The target is peptidyl-tRNA hydrolase from Euteleostomi.

Target sequence: MRGHASPYSNMAAPGTAAGAATATALVQYVVLRGDLARSWSLGAVVAQGCHAALAAAHAHWHHPDTRAYLSAGGAMRTVVLEAPDEAALTALAQTLQQHSIDHEVWTEQPENVPSCLALRPYPKDQVHPHLKKFKLLK

Starting nanobody, numbered sequentially along its chain: QVQLQESGGGLVQAGGSLRLSCAASGSLDGVFSQGWYRQAPGKEREFVAAILRTGSTRYADSVKGRFTISRDNAKNTVYLQMNSLKPEDTAVYYCAVRKYDLERTFYWGQGTQVTVSS

Computed backbone of the complex, before any changes:
């Protein structure tokens, strides 16, 4: 049974694949509409986040970051942010598309209502500039 | 529980107009949308229009520009103004309230017939 790609460098020696200062933890960002979060039941709001996060992970399951994130077990980081309304959520989706940042918008059917957006797992610093104006959902 | 009563259906010539009404009673807590669906003979029930809790409106592509949904909160009544009616709009129109929960619960009215003659 082989443990790592490099047969000798990884067996007993201390070392890292990347230095701790350069290794950024993977985060899955979820952006919910605050107006919906305050109107709907807690369970319905949680379900929207689950739908979007699963859709994003499923659509990008071949990506190395998604595979690493899903293998992390209890170390997964999910950050839930708030967009105030549908217009803000849609504008974020457009910005992410323009910068080629992988995301999925969960749209409630049949009414065709965007409710939630999730990115695939990313290193935080790679996507934070596009997300910094959104507050944590409270 | 929500109880829904439609009215305003009937027979109209192509190009004509009708206004459907849906009076709601009971609890509207947890409402995601109030709207209209329709079912033509031999077809599945399909979405027509909805007004969301926020007041935003949504329409099926087949009715955009011809149908307008509105709500009178004082009367707990939702209206569907149907203009430029076509024979393919012929159906039973159902009022619906959709609550957002784990079961995605719908409450339906009894339906009102709309018939558009050519």
């Amino acid at each position: 049974m082989r443990g790592h790609a490099s047969p000798y460098s990884n067996m007993a020696a201390p070392g890292t694949a990347a230095g701790a200062a350069t290794a950024t933890a993977l985060v899955q960002y979820v952006v919910l509409r605050g107006d919906l979060a305050r109107s709907w039941s807690l369970g319905a709001v949680v379900a929207q986040g689950c739908h979007a996060a699963l859709a994003a992970a499923h659509a990008h399951w071949h990506h190395p970051d998604t595979r690493a994130y899903l293998s992390a077990g209890g170390a997964m980081r999910t950050v839930v942010l708030e967009a105030p309304d549908e217009a803000a959520l849609t504008a974020l989706a457009q910005t992410l598309q323009q910068h080629s940042i992988d995301h999925e918008v969960w749209t409630e059917q049949p009414e065709n209502v965007p409710s939630c957006l999730a990115l695939r797992p990313y290193p935080k610093d790679q996507v934070h500039p596009h997300l910094k104006k959104f507050k944590l959902l409270k | 529980q929500v109880q829904l009563q439609e009215s305003g259906g009937g027979l109209v010539q192509a190009g004509g107009s009708l206004r459907l009404s849906c009076a709601a009673s009971g609890s509207l807590d947890g409402v995601f949308s109030q709207g209209w669906y329709r079912q033509a003979p031999g077809k599945e029930r399909e979405f027509v229009a909805a007004i969301l809790r926020t007041g935003s409106t949504r329409y099926a592509d087949s009715v955009k520009g011809r149908f307008t949904i509105s709500r009178d909160n004082a009367k707990n009544t939702v209206y569907l103004q149907m203009n430029s009616l076509k024979p393919e709009d012929t159906a039973v129109y159902y009022c619906a309230v959709r609550k957002y929960d784990l079961e995605r619960t719908f409450y339906w009215g009894q339906g009102t017939q709309v018939t558009v003659s050519s």

All structures and binding effects described here come from computation, not from experiment.

Round 1 makes A50P+R53K+R98E in the starting nanobody, the initial reference, and is predicted to impair binding severely. In the reference, R98 in CDR3 forms salt bridges with target E108 and E111 and a hydrogen bond to the backbone of target Q109. In CDR2, A50 only grazes target E111, as R53 does target S39. The variant cannot be placed reliably on the target. The charge reversal at 98 is the obvious suspect, but this round alone cannot separate the mutations.

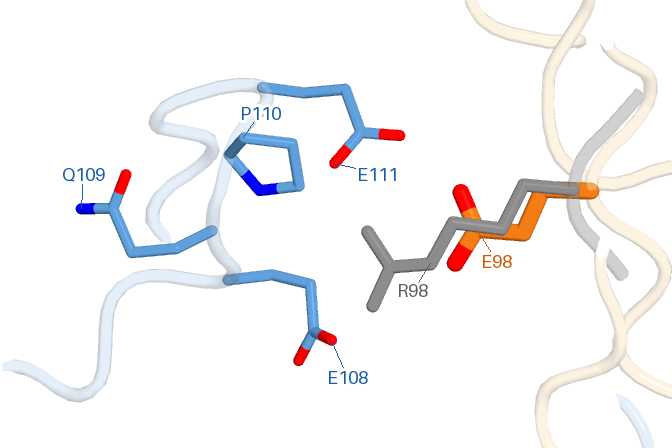
R98E, with the variant laid onto the reference pose, showing the old side chain in gray, the new one in orange and target E108, Q109, P110 and E111 in blue. These views use one predicted model apiece and draw its polar contacts as dashes; the description keeps to bonds found in a majority of the models.

Round 2 tests R98E alone, which is also predicted to impair binding severely. Again no dependable complex emerges, so this mutation is enough to do the damage. A negative carboxylate replaces the positive group that paired with target E108 and E111, probably turning attraction into repulsion. The starting nanobody remains the reference.

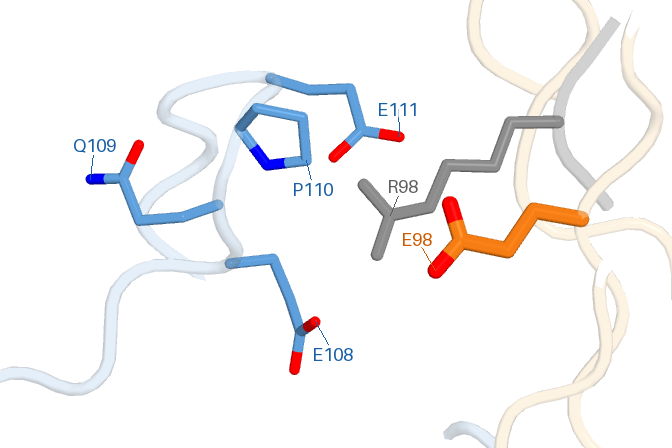
R98E beside the target loop from E108 to E111.

In round 3, T54I in CDR2 is predicted to improve binding. T54 has no lasting contact with the target, whereas I54 rests against D35 and L36 in a target helix. The larger, nonpolar side chain seems to extend the interface onto surface that threonine leaves unused. Elsewhere, binder F32 trades its contacts with target E111 and V113 for one with A44, and binder L52 loses touch with target E111. The T54I variant becomes the reference.

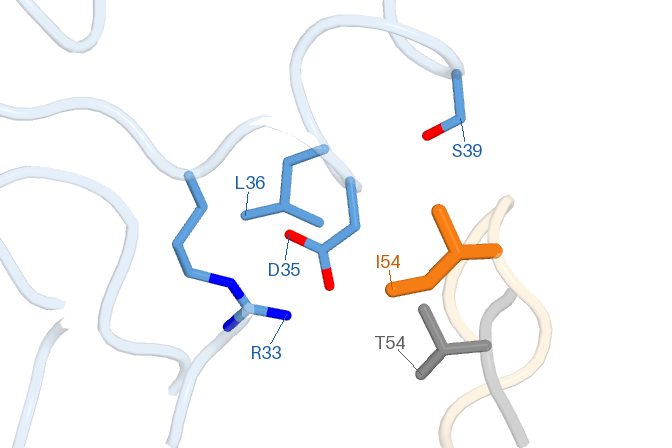
T54I with target R33, D35, L36 and S39.

Round 4 introduces F32N in CDR1 and is predicted to impair binding greatly. In the reference, F32 lies against target W40, A44 and E108, and its backbone forms a hydrogen bond with W40. With asparagine, the model finds no convincing bound arrangement. A small polar amide is probably a poor substitute for a nonpolar ring beside the target's tryptophan and alanine.

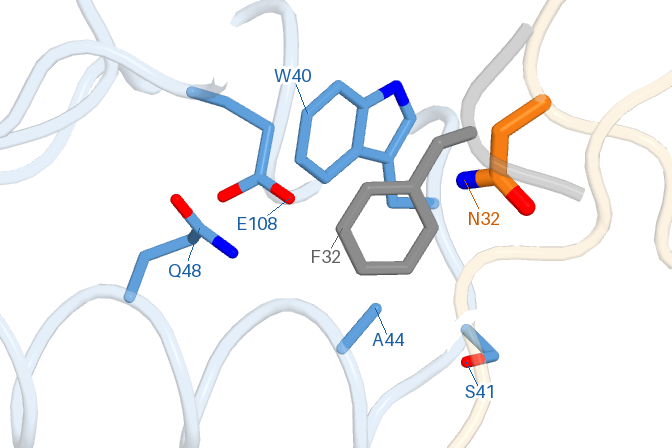
F32N among target W40, S41, A44, Q48 and E108.

F32G, in round 5, is likewise predicted to impair binding by a wide margin. The nanobody's position on the target becomes uncertain. Glycine could in principle keep the backbone hydrogen bond to target W40, but it has no side chain to replace the ring's packing, and it may also loosen CDR1.

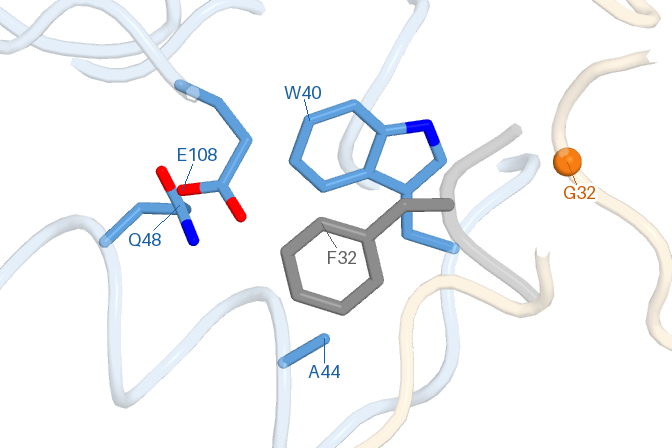
F32G with target W40, A44, Q48 and E108.

Round 6 changes the next CDR1 residue with S33H, and is predicted to impair binding sharply. Binder S33 sits against target E111 and donates a hydrogen bond to it. Histidine can form hydrogen bonds too, but its ring may not fit where the short serine does. The variant gives no reliable complex in which to check this.

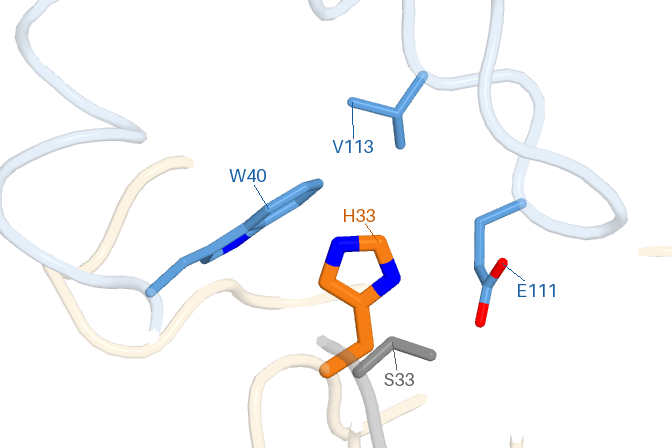
S33H near target W40, E111 and V113.

In round 7, F32P is predicted to impair binding heavily, and no clear binding mode is found. Proline removes the aromatic ring that lies against target W40, A44 and E108. It also restricts the backbone and lacks an amide hydrogen, which could matter for a residue whose backbone bonds to the target. Nonpolar character alone does not appear to be enough here.

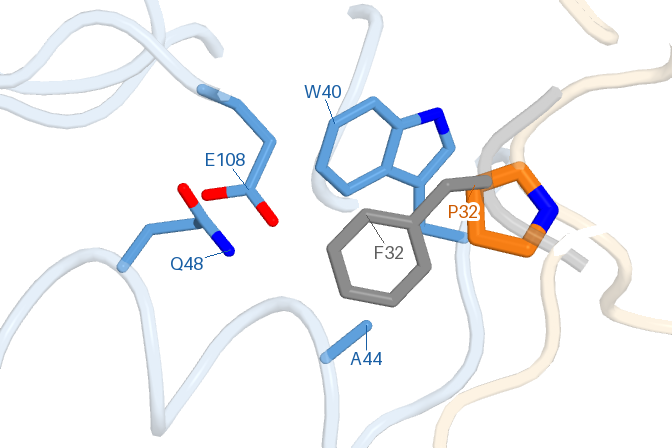
F32P alongside target W40, A44, Q48 and E108.

Round 8 combines S33H+A50Y+R53W, a set predicted to impair binding severely. In the current reference, binder R53 touches target S39 and W40 and forms a hydrogen bond to the S39 backbone. Binder S33 bonds to target E111, which binder A50 just brushes. All three positions receive rings, and the variant has no settled place on the target. Because S33H is already very damaging alone, the round says little about the other two mutations.

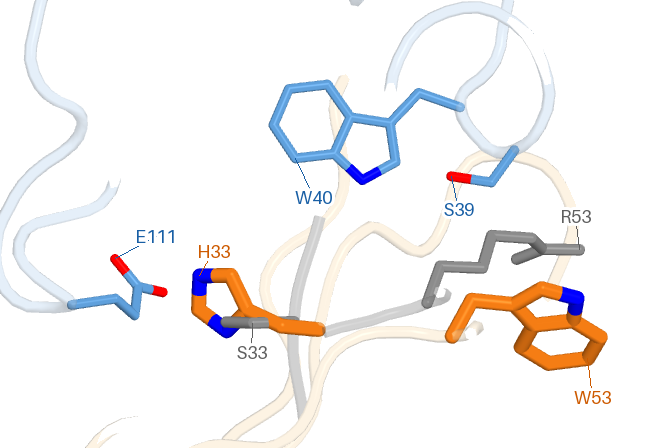
R53W and S33H, with the variant laid onto the reference pose, beside target S39, W40 and E111.

Y100R in CDR3, the mutation of round 9, is predicted to impair binding. Y100 contacts target A44, while R100 lies against target W40 instead. Binder F32 also shifts, leaving target A44 for E111 and V113, and binder R53 loses its hydrogen bond to the backbone of target S39. The arginine finds no salt bridge, so it may be bringing a charge to a largely nonpolar spot with nothing to offset the cost.

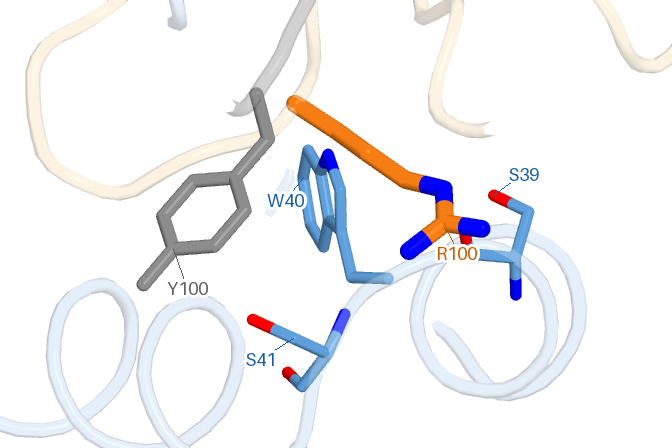
Y100R, with the earlier binder laid onto the new pose, near target S39, W40 and S41.

Round 10 tries Y100L, which is predicted to leave binding about the same. Like arginine, leucine contacts target W40 in place of A44, with the same shift of binder F32 and the same lost hydrogen bond from binder R53. Those shared changes are therefore unlikely to explain the arginine result by themselves. Position 100 seems to accept an uncharged, hydrophobic side chain without requiring a ring. The reference keeps Y100.

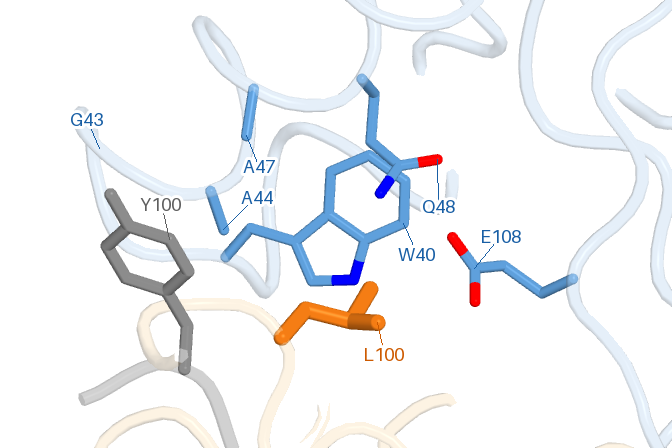
Y100L with target W40, G43, A44, A47, Q48 and E108.

In round 11, F32Y is predicted to impair binding drastically. Tyrosine adds only a hydroxyl to the ring that meets target W40, A44 and E108, yet the complex can no longer be modelled with confidence. The site may lack room at the ring's tip, or it may bury the hydroxyl without a suitable partner.

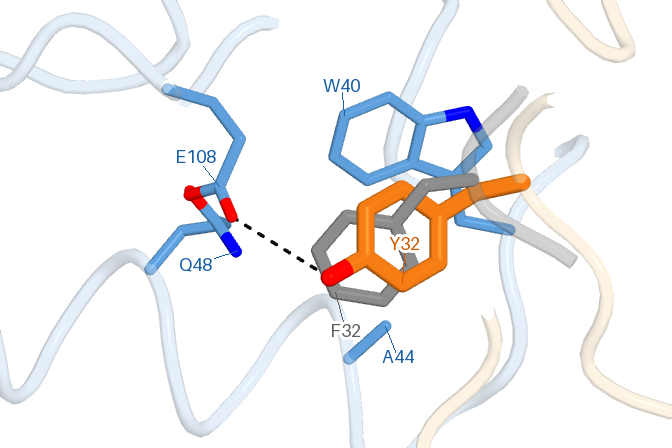
F32Y next to target W40, A44, Q48 and E108.

With F32V in round 12, predicted binding is essentially unchanged. V32 keeps both the backbone hydrogen bond and the packing with target W40, though it no longer reaches target A44 or E108. Binder F106 gains a contact with target P110, which may compensate. Taken with the earlier substitutions, this suggests that position 32 needs a nonpolar side chain against W40 on a backbone free of proline's constraints, and that it need not be aromatic. F32 stays in the reference.

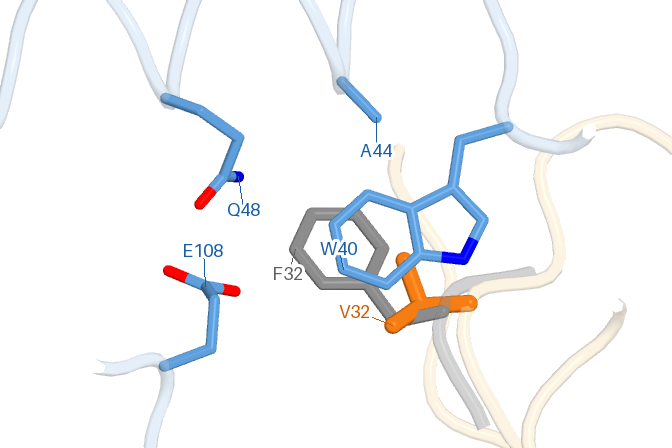
F32V with target W40, A44, Q48 and E108.

Round 13 applies F32Y+L52F+R58S and is predicted to impair binding greatly. In the reference CDR2, L52 touches target V113, while R58 lies against target E111 and V113 and forms a salt bridge with E86. No trustworthy structure shows what becomes of these contacts or those of binder F32. F32Y alone could account for the loss, so the effects of L52F and R58S cannot be read from this variant.

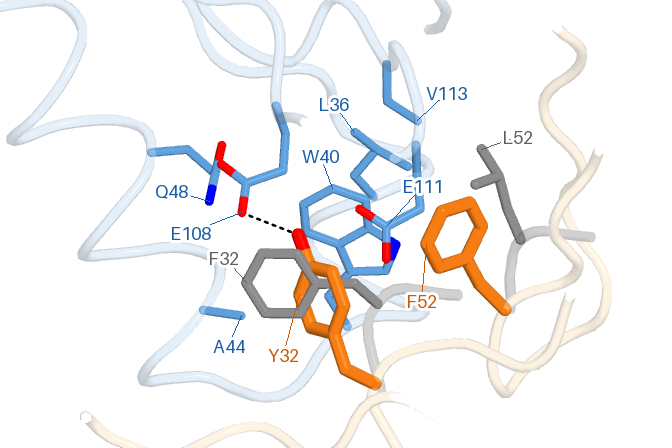
F32Y and L52F amid target L36, W40, A44, E108, E111 and V113.

Round 14 isolates R58S, which is predicted to make little difference to binding. Serine gives up the salt bridge with target E86 and the packing against E111 and V113, and instead forms a hydrogen bond to the E111 backbone. The mutation also removes a positive charge from beside target R33, so relief of repulsion may offset the lost attraction. Elsewhere, binder R98 gains packing with target E108, while binder R53 loses its bond to target S39 and binder I54 leaves target L36. The mutation is not carried forward.

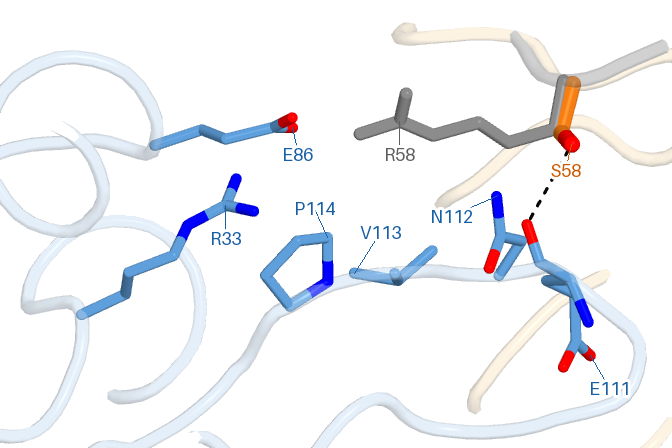
R58S with target R33, E86 and E111 to P114.

I54L, tested in round 15, is predicted to impair binding severely. Binder I54 rests on target D35 and L36, but the leucine variant has no well-defined bound position. The two side chains share their size and hydrophobicity and differ in where they branch. Isoleucine and the original threonine both branch next to the backbone, which may help shape CDR2, although the contacts do not explain so large an effect.

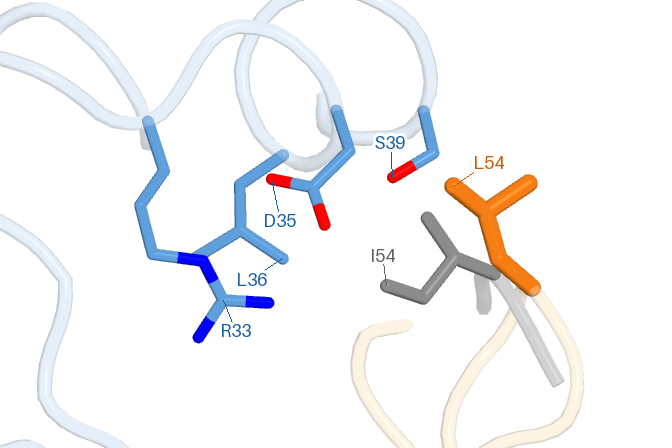
I54L beside target R33, D35, L36 and S39.

In round 16, R58Y is predicted to improve binding. Y58 forms hydrogen bonds with both target R33 and E86, and lies against target E86 and V113. Arginine attracts one of these oppositely charged residues while repelling the other, whereas a neutral hydroxyl can partner both. Serine is neutral too but contacts neither, so tyrosine's reach and ring probably make the difference. Binder A50 and F106 also settle against target E111 and P110, respectively, while binder I54 loses target L36. The reference now carries T54I+R58Y.

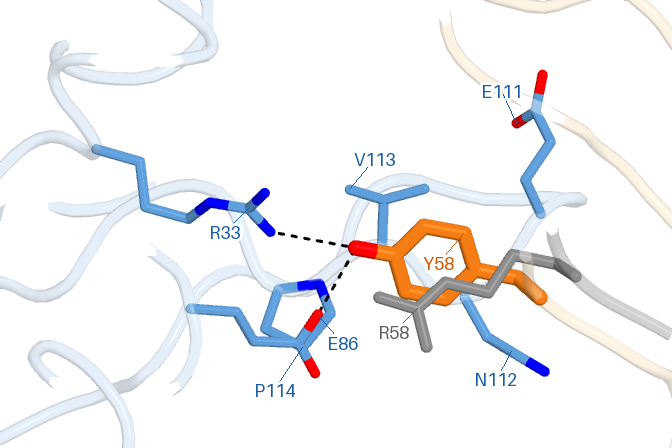
R58Y among target R33, E86, E111, N112, V113 and P114.

Round 17 adds G30N+V31L+D101G, and together they are predicted to improve binding. In CDR1, G30 has no stable target contact and N30 merely brushes target S41. Binder V31 grazes target S39 and W40, and L31 grazes only W40. In CDR3, neither D101 nor G101 holds a contact. Elsewhere, binder R98 gains packing with target P110 and binder Y100 with target G43, while binder F32 loses target E108.

The mutated residues' own contacts do not explain the gain. The loops may sit more favorably, or removing a negative charge may help CDR3 approach an acidic stretch of the target, but no single mutation can be credited. All three enter the reference.

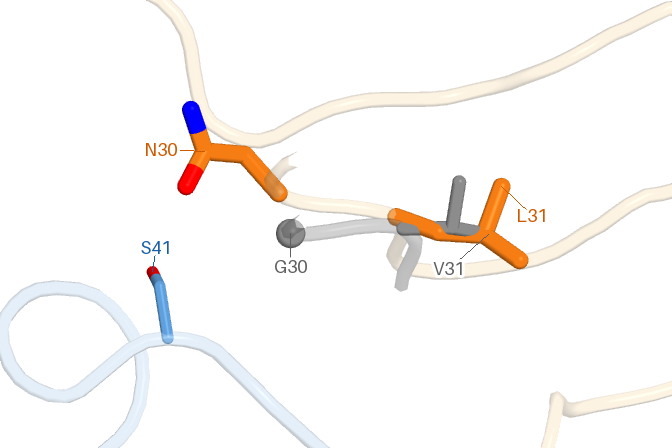
V31L and G30N with target S41.

In round 18, F32S is predicted to impair binding strongly. S32 keeps the backbone hydrogen bond and some contact with target W40, but loses target A44. Binder Y100 leaves target G43, moves against W40 and forms a hydrogen bond with E108, while binder R98 loses target P110. Valine kept the same contacts at position 32 in an earlier reference with no clear penalty, so the loss probably reflects serine's small, polar side chain more than the missing A44 contact. The reference is unchanged.

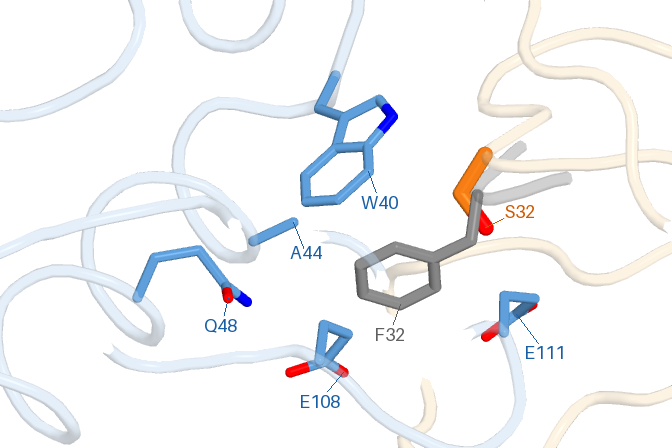
F32S near target W40, A44, Q48, E108 and E111.

The best design overall is the reference from round 17, which carries G30N+V31L+T54I+R58Y+D101G. It is predicted to bind far better than the starting nanobody, and its interface is modelled with confidence.

Final sequence: QVQLQESGGGLVQAGGSLRLSCAASGSLDNLFSQGWYRQAPGKEREFVAAILRIGSTYYADSVKGRFTISRDNAKNTVYLQMNSLKPEDTAVYYCAVRKYGLERTFYWGQGTQVTVSS

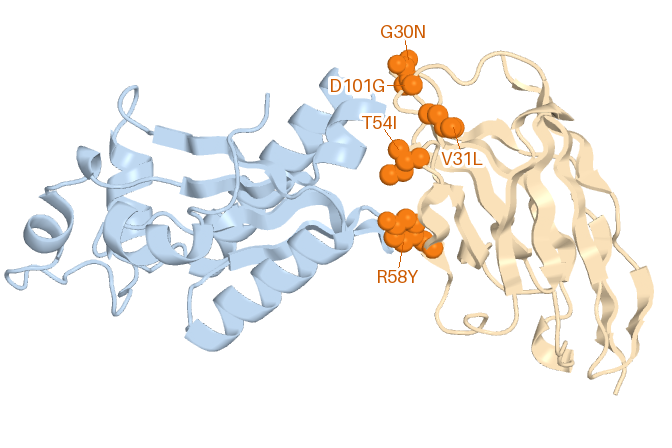
The whole final complex, with the target in pale blue, the binder in pale orange and the side chains that differ from the start as orange spheres.

The predictions favor a binder that grips the target's acidic loop around E108 to E111. Binder R98 supplies a positive charge to both glutamates, and the small S33 forms a hydrogen bond with target E111. Around them, framework residues Y37 and F47, together with binder A50 and F106, cover target P110 and E111. Reversing the charge at 98 or placing histidine at 33 is strongly disfavored.

At target W40 and A44, the predictions favor hydrophobic side chains. Binder position 32 takes phenylalanine or valine, while asparagine, serine, tyrosine, glycine and proline are all best avoided. Position 100 does about equally well with tyrosine or leucine, and worse with arginine. Binder N30, L31 and G101 are favored as a set, though they make little direct contact.

In CDR2, predicted binding benefits from isoleucine at 54, against target D35, and leucine is no substitute. At 58 it benefits from tyrosine, a long, neutral side chain that can bond to both target R33 and E86 while resting on V113. Shape appears to matter as much as chemical class, so even swaps as conservative as I54L and F32Y should be avoided.